The target was a MarR family transcriptional regulator from Alphaproteobacteria: MTDTAAPLPLEDQLCFAVYAAAHAFGQAYRPLLEPHGLTYPQYLVLLQLWEGDDRSVRELGERLFLDSGTLTPLLKRMEAAGWVTRRRDARDARIVRIGLTPKAEALRPVAAAFPASMACAAGLPVEELARLRDTLRALAPRLRQAAGPAPDRPAG

The starting design was a 64-residue minibinder: HMSPEERRRRQLRERIRLMREVAESSKKPRRKLEERGNYELAAGVQEGIENVEREIRKVERKLQ

Structure prediction before any mutation:
Amino acid sequence: MTDTAAPLPLEDQLCFAVYAAAHAFGQAYRPLLEPHGLTYPQYLVLLQLWEGDDRSVRELGERLFLDSGTLTPLLKRMEAAGWVTRRRDARDARIVRIGLTPKAEALRPVAAAFPASMACAAGLPVEELARLRDTLRALAPRLRQAAGPAPDRPAG
Amino acid sequence: HMSPEERRRRQLRERIRLMREVAESSKKPRRKLEERGNYELAAGVQEGIENVEREIRKVERKLQ
């Protein structure tokens, strides 16, 4: 490296490495998800609901780091396809709650195999993948803190 | 006039039907992945089929 200040090449930029890996995950999941009519972001919603059903749109947005402008149309498409239900909260009608359908529950055993097959396709040791995941999980909050408070996410 | 037991059995049969549809929907994509040489992803799909078939058998035992 020289003493002269110059931007790193794109392929050496950390931000691009993360960007490229995220897109690569989406592409690798496509042949697993397309037969069921799912996109990768929709699959992430199901992963969250399989961990805990009946979540508000706000909770999903916080966990997935998606604003309501992105999340609401995605959830409407999932409802129309029969993956989720959307209903108003019994105590506060301004809150929209998202639930799994029987169709989504039927997919769960198939999807349980997906993470291991992705790890095999990546061709990296399991420990290295785990360390990478933990590093990225630690990095993301620090970057969000540096950017300042996130915009409000309207309740569904 | 459906009893709670009859409602439960209907729900279990519907779960089985949906799981069979998911398993069947996965077989052609698995074969396509194999034909393209994507063996790691195809193996994942096959494991998923086996997972859902085990779940079907569990639910079927509850109907006996």

The site was a largely nonpolar, helical surface formed by two stretches of the target, one around P31 to H36 and the other from P102 to A121. The binder met it with two helices. From its first helix, L18 rested on target P102, M19 on A106, V22 on A106, L107 and V110, P29 on P35, and L33 on P31. From its second, E40 lay against target C120 and A121, L41 against L32 and M118, and E47 against A113. Binder N51, V52 and E55 gathered around target P109, with N51 hydrogen bonding to its backbone and V52 also reaching V110.

All structures and binding effects described here were computed, and none was measured. Each step made one or two substitutions in the baseline, the best design up to that point, and was compared with it.

Step 1 combined L18H and E55R, and predicted affinity was lower. Binder L18 and E55 had each leaned on a target proline, P102 and P109 respectively, but the variant could not be placed reliably on the target. Either the more polar histidine or the reversed charge could have been responsible.

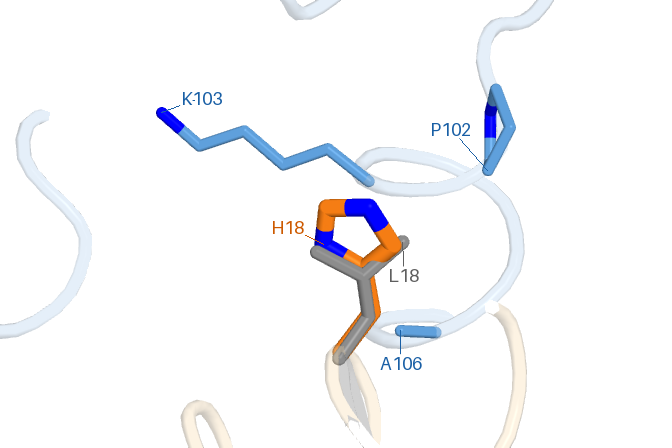
L18H is shown near target P102, K103 and A106, with the old side chain gray, the new one orange and target residues blue. Here and below, any dashes link polar atoms that lie close in one sampled model; only those that persist from model to model count as bonds in the text.

In step 2, E40V with E55S was predicted to bind far worse. The glutamates had touched target C120 and A121 at one end of the site and P109 near the other. Both replacements were shorter and uncharged, but with no dependable model of the complex, their effects could not be traced.

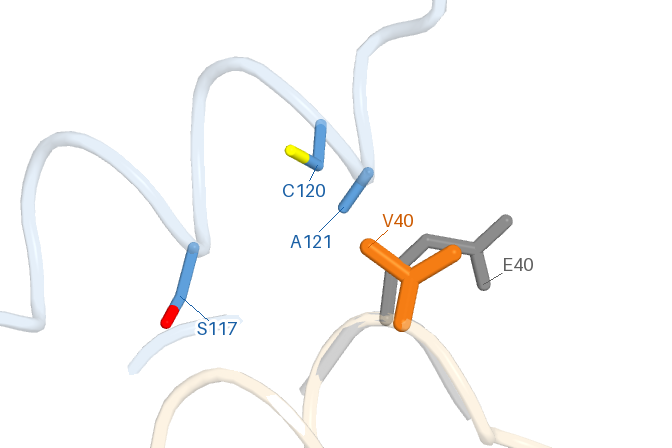
E40V is shown with target S117, C120 and A121.

Step 3 tried A43V alone, which underperformed in silico. Neither the alanine nor the valine kept up a contact with the target, so the contacts did not explain the loss.

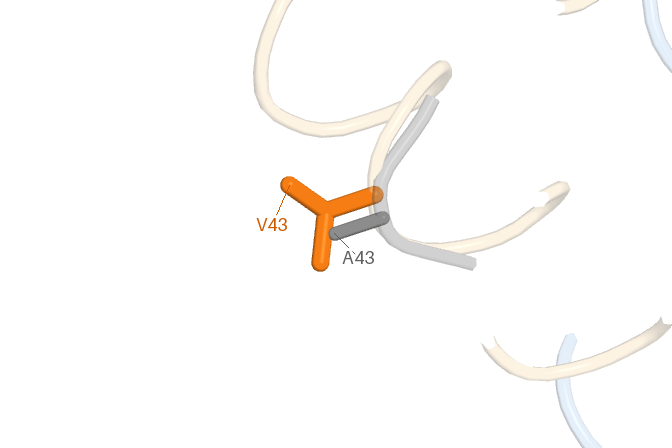
A43V is shown with no target residue close enough to be drawn.

L18D, in step 4, was expected to hurt binding. Where leucine had sat against target P102, aspartate only grazed P102, K103 and A106. A proline ring offers a nonpolar face, which a short, charged side chain probably covered poorly, and the nearby lysine evidently did not compensate.

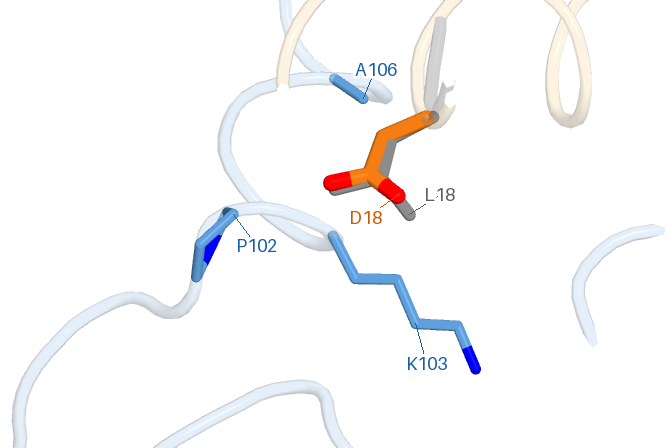
L18D is shown with target P102, K103 and A106.

Step 5 introduced G44L, and predicted affinity was much lower. The binder's glycine had just skimmed target A113 and S117, and with leucine no trustworthy binding arrangement emerged. Having no side chain, glycine lets helices approach closely, so leucine may have been too large for the space.

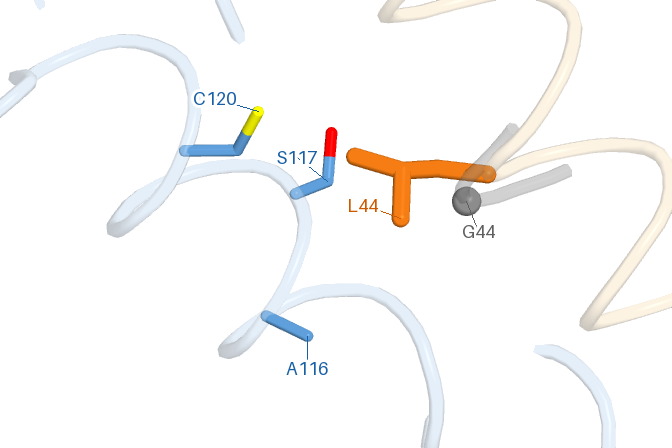
G44L is shown with target A116, S117 and C120.

The pairing of L18N and E47Q in step 6 was predicted to bind worse. The original residues had met target P102 and A113, whereas the variant's position was uncertain. Asparagine, like aspartate, is short and polar for covering a proline, though the glutamine may also have contributed.

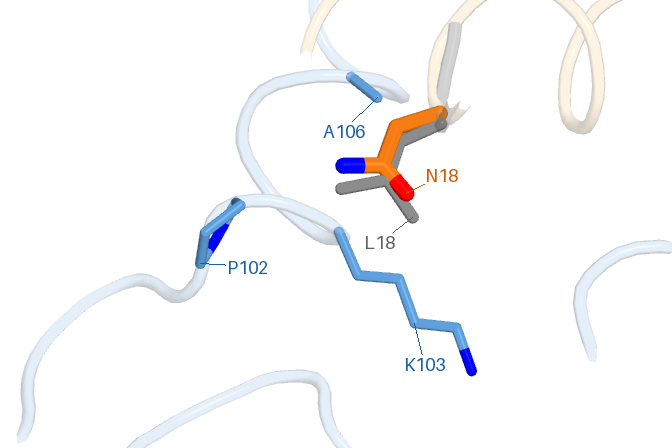
L18N is shown with target P102, K103 and A106.

Step 7 made L18W and V45P, which underperformed badly in silico. Binder L18 had covered target P102 and V45 had brushed L32, but the variant yielded no reliable complex. A proline within a helix removes a backbone hydrogen bond and tends to bend it, so this result could not be pinned on the bulky tryptophan.

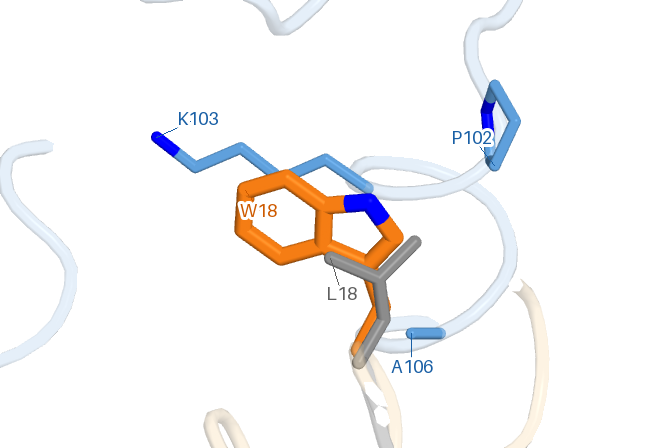
L18W is shown with target P102, K103 and A106.

With M19L in step 8, predicted affinity was higher. Methionine had contacted target A106, and leucine kept that contact while also reaching P109. Its branched, less flexible side chain may have fitted better between these two compact nonpolar residues. L19 became part of the baseline.

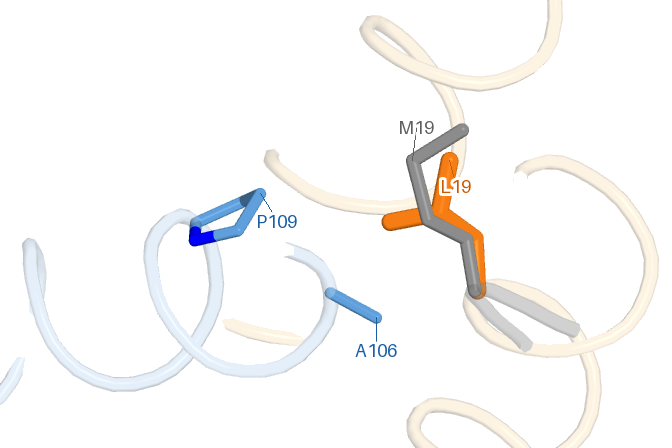
M19L is shown with target A106 and P109.

Step 9 brought together S25T and E40A and was expected to help binding. Serine had only brushed target P35 and H36, whereas threonine, with its extra methyl group, settled against both. Alanine preserved the glutamate's contacts with C120 and A121, suggesting that this patch needed neither length nor charge. The gain could not be divided between the two substitutions, and both were carried forward.

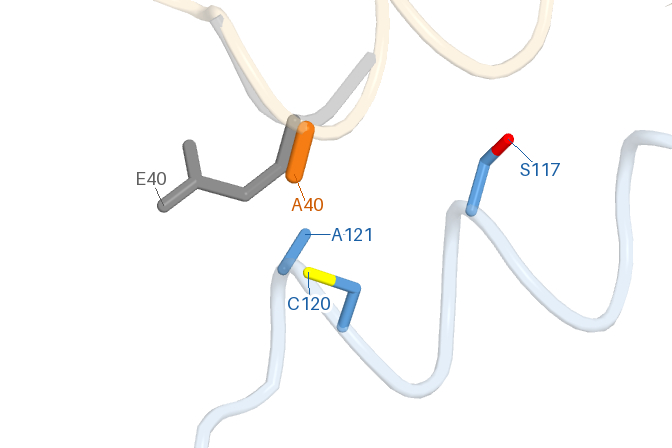
E40A is shown with target S117, C120 and A121.

In step 10, P29I with E47M outperformed the baseline in silico. Isoleucine retained the proline's contact with target P35 and added L32, while methionine lay only lightly on A113 and A116, where glutamate had sat against A113. Elsewhere, binder V52 regained target V110, but binder L33, A40 and L41 lost P31, A121 and M118, respectively. Better nonpolar coverage, a more regular first helix or the removal of a charge could each have helped. Both substitutions were kept.

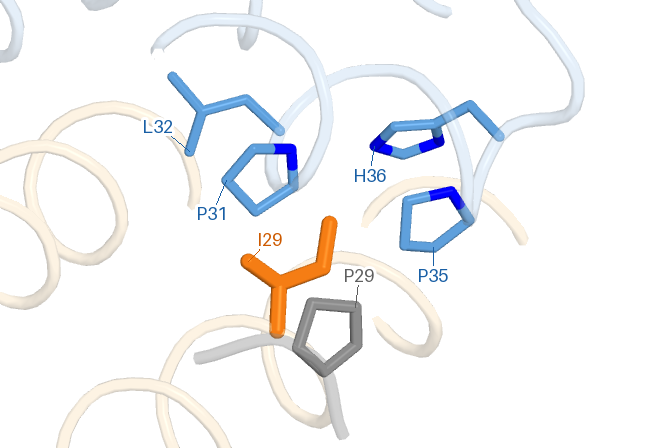
P29I is shown with target P31, L32, P35 and H36.

Step 11 paired L19P with V22F, and the variant was predicted to bind much worse. Proline still touched target A106. Phenylalanine held on to A106 and L107 and reached H36, W83 and K103, but gave up V110, while binder L18 shifted from P102 to K103. The wider reach brought no net benefit, perhaps because the ring displaced the helix or the proline distorted it.

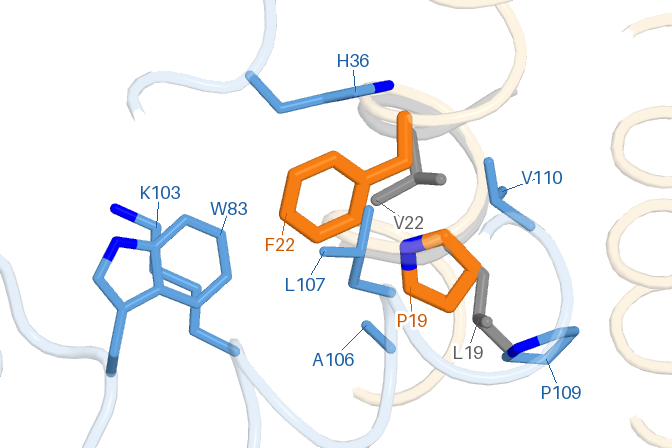
V22F and L19P are shown with target H36, W83, K103, A106, L107, P109 and V110.

I29T, in step 12, left predicted affinity about the same. Threonine kept the contact with target P35 but let go of L32. This suggested that the L32 contact was dispensable and that the position could accept a smaller, partly polar residue. The baseline retained isoleucine.

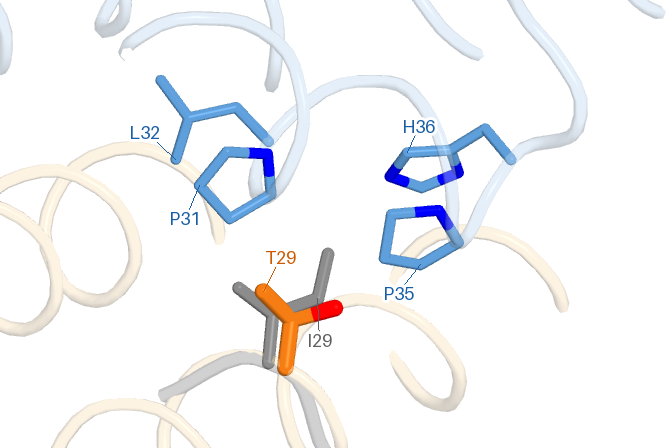
I29T is shown with target P31, L32, P35 and H36.

Step 13 combined A43V and V52A, and this design was predicted to bind better. Valine at 43 met target C120, where alanine had made no lasting contact, and alanine at 52 only skimmed P109 and V110, which valine had pressed against. Binder L18 gained target K103, while L19 and A40 recovered P109 and A121.

Because A43V alone had underperformed in step 3, its effect may have depended on its surroundings. Trimming position 52 perhaps let the helices settle differently, although the substitutions adopted in between could also have mattered. Both changes entered the baseline.

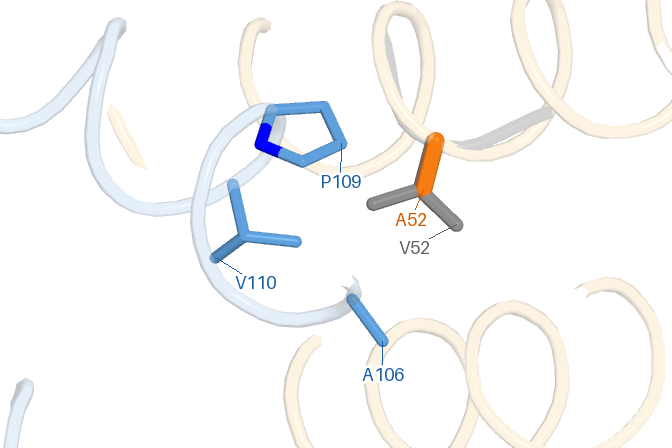
V52A is shown with target A106, P109 and V110.

In step 14, S26T with V59T performed on a par with the baseline in silico. Serine at 26 had been at the fringe of target H36 and V110, and threonine hydrogen bonded to the first and nestled against the second. Position 59 made no sustained target contact with either residue. The new hydrogen bond thus came with no net predicted gain, and neither substitution was kept.

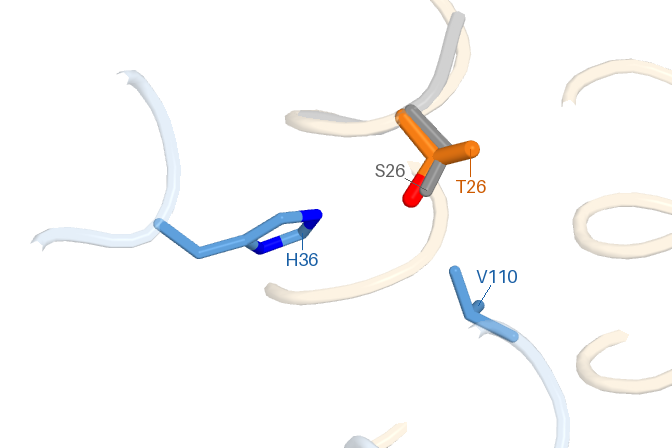
S26T is shown with target H36 and V110.

V43Y and G44L, in step 15, were expected to hurt binding considerably. Tyrosine lost the valine's contact with target C120. In the baseline, the backbone of G44 had hydrogen bonded to target S117, but leucine merely grazed A121. Binder A40 also lost C120, and L41 lost both its contact and its backbone hydrogen bond with S117, although V22 picked up H36. Together with step 5, this suggested that bulk at 44 pushed the second helix off the target.

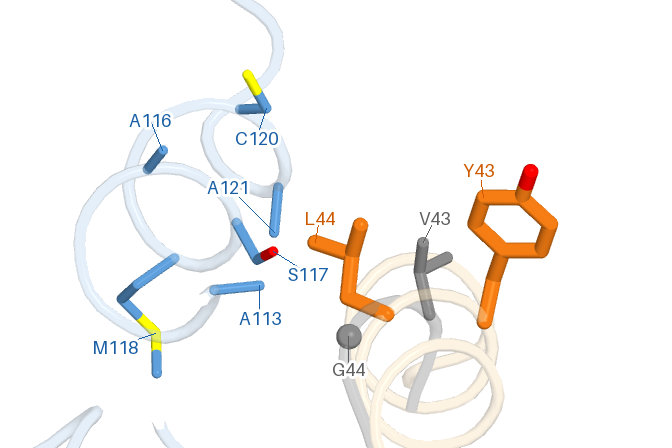
G44L and V43Y are shown with target A113, A116, S117, M118, C120 and A121.

Step 16 tested G48Y alone, and predicted affinity was far lower. Glycine had lightly touched target P109, V110 and A113. Tyrosine spread across L32, V110, A113, F114 and S117 and hydrogen bonded to S117, and binder L41 gained L32. However, binder A40 lost C120 and A121, and the backbone bond from L41 to S117 disappeared. The ring probably acted as a wedge, making its own contacts at the expense of the helix's close fit.

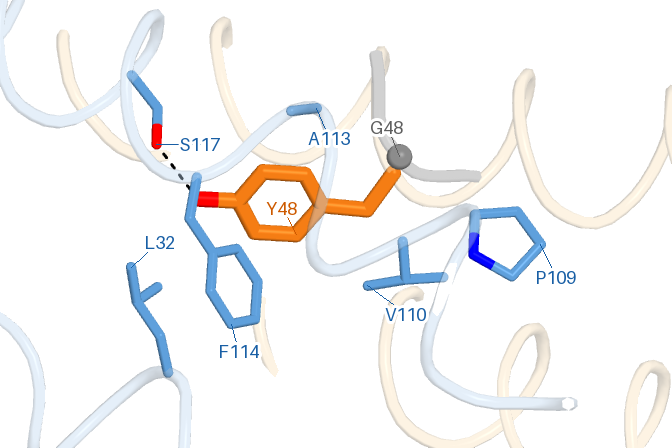
G48Y is shown with target L32, P109, V110, A113, F114 and S117.

A52D, in step 17, fell far short of the baseline in silico. Alanine had sat at the edge of target P109 and V110, and the aspartate variant had no well-defined place on the target. Valine and alanine had both been accommodated here, so the likely problem was a charge shielded from water beside nonpolar residues that could not pair with it.

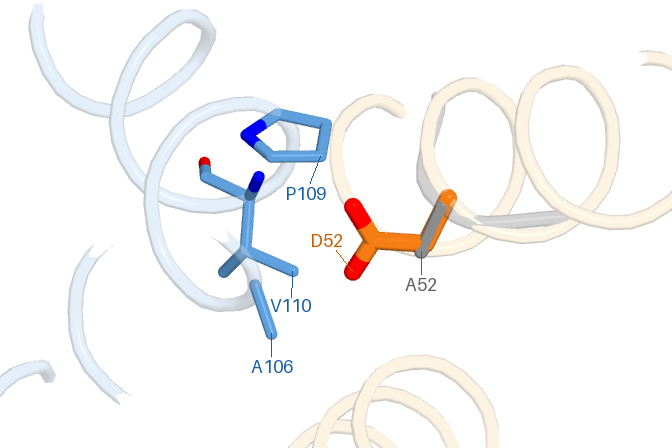
A52D is overlaid on the earlier design's pose, with target A106, P109 and V110.

Step 18 joined L18H to L41R and was predicted to bind far worse. Binder L18 had covered target P102 and K103, and L41 had lain against S117 and hydrogen bonded to it through the backbone. The variant could not be modelled in place with any certainty. Both substitutions put polar groups where leucines had been, and either could have caused the loss.

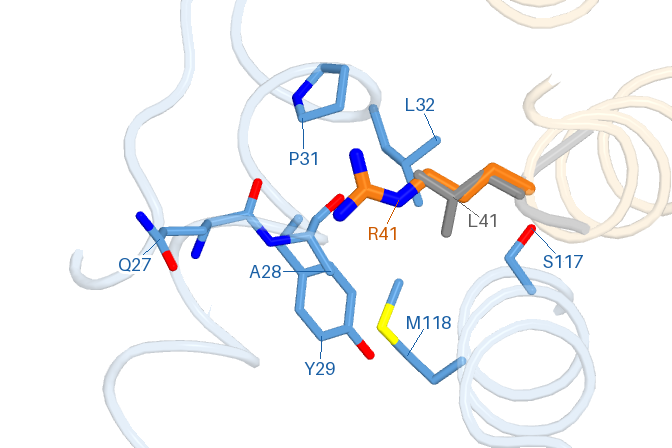
L41R is overlaid on the earlier design's pose, with target Q27, A28, Y29, P31, L32, S117 and M118.

For L18M with I29M, in step 19, predicted affinity was much lower. Methionine at 18 kept target P102 but lost K103, and methionine at 29 touched L32 and P35 just as isoleucine had. The greater flexibility of methionine may have carried a cost, but the small change in contacts did not explain so large a drop.

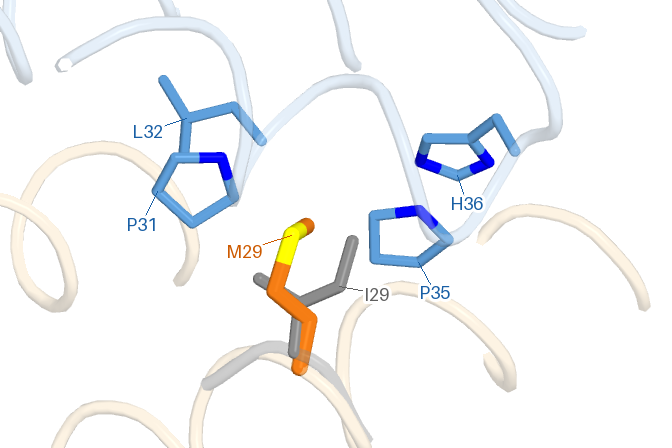
I29M is shown with target P31, L32, P35 and H36.

The best design overall came from step 13 and carried M19L, S25T, P29I, E40A, A43V, E47M and V52A. It was predicted to bind far better than the starting design, and its interface was modelled with confidence.

Its sequence was: HMSPEERRRRQLRERIRLLREVAETSKKIRRKLEERGNYALAVGVQMGIENAEREIRKVERKLQ

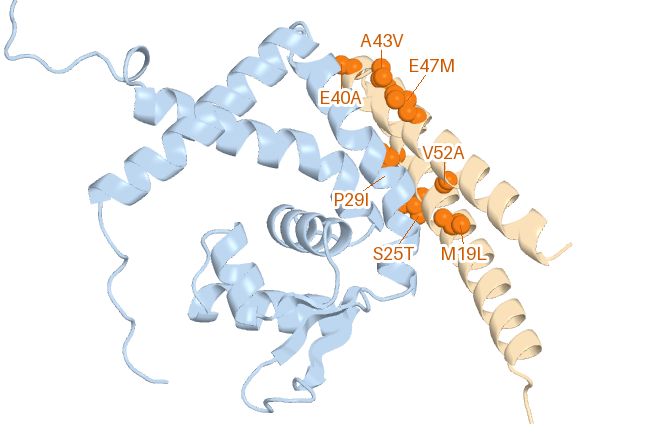
The whole final complex is shown with the target pale blue, the binder pale orange and the side chains that differ from the start as orange spheres.

For this target, the predictions favor modest, mostly nonpolar side chains on intact helices. On the binder's first helix, they favor leucine at 18 against target P102 and K103, leucine at 19 against A106 and P109, and valine at 22 against A106, L107 and V110. Every variant that replaced L18 fared worse, though only aspartate was tried alone. Threonine at 25 suits target P35 and H36, and either isoleucine or threonine at 29 can cover P35.

On the second helix, the predictions favor a close approach. Glycines at 44 and 48 appear to leave room for the binder backbone at 41 and 44 to hydrogen bond with target S117. Around them, the preferred design has alanine at 40 against C120 and A121, leucine at 41 against S117, methionine at 47 against A116, and valine at 43 against C120, adopted together with alanine at 52. Binder N51 supplies a hydrogen bond to the backbone of target P109, with E55 resting on the same proline, though N51 was never varied and E55 only in pairs.

The predictions argue most clearly against bulk at 44 or 48 and aspartate at 18 or 52. On the weaker evidence of paired substitutions, they also discourage proline at 19 or 45, aromatic rings at 22 or 43, and arginine at 41. Added contacts are worth little here if they come at the cost of the helices' close fit.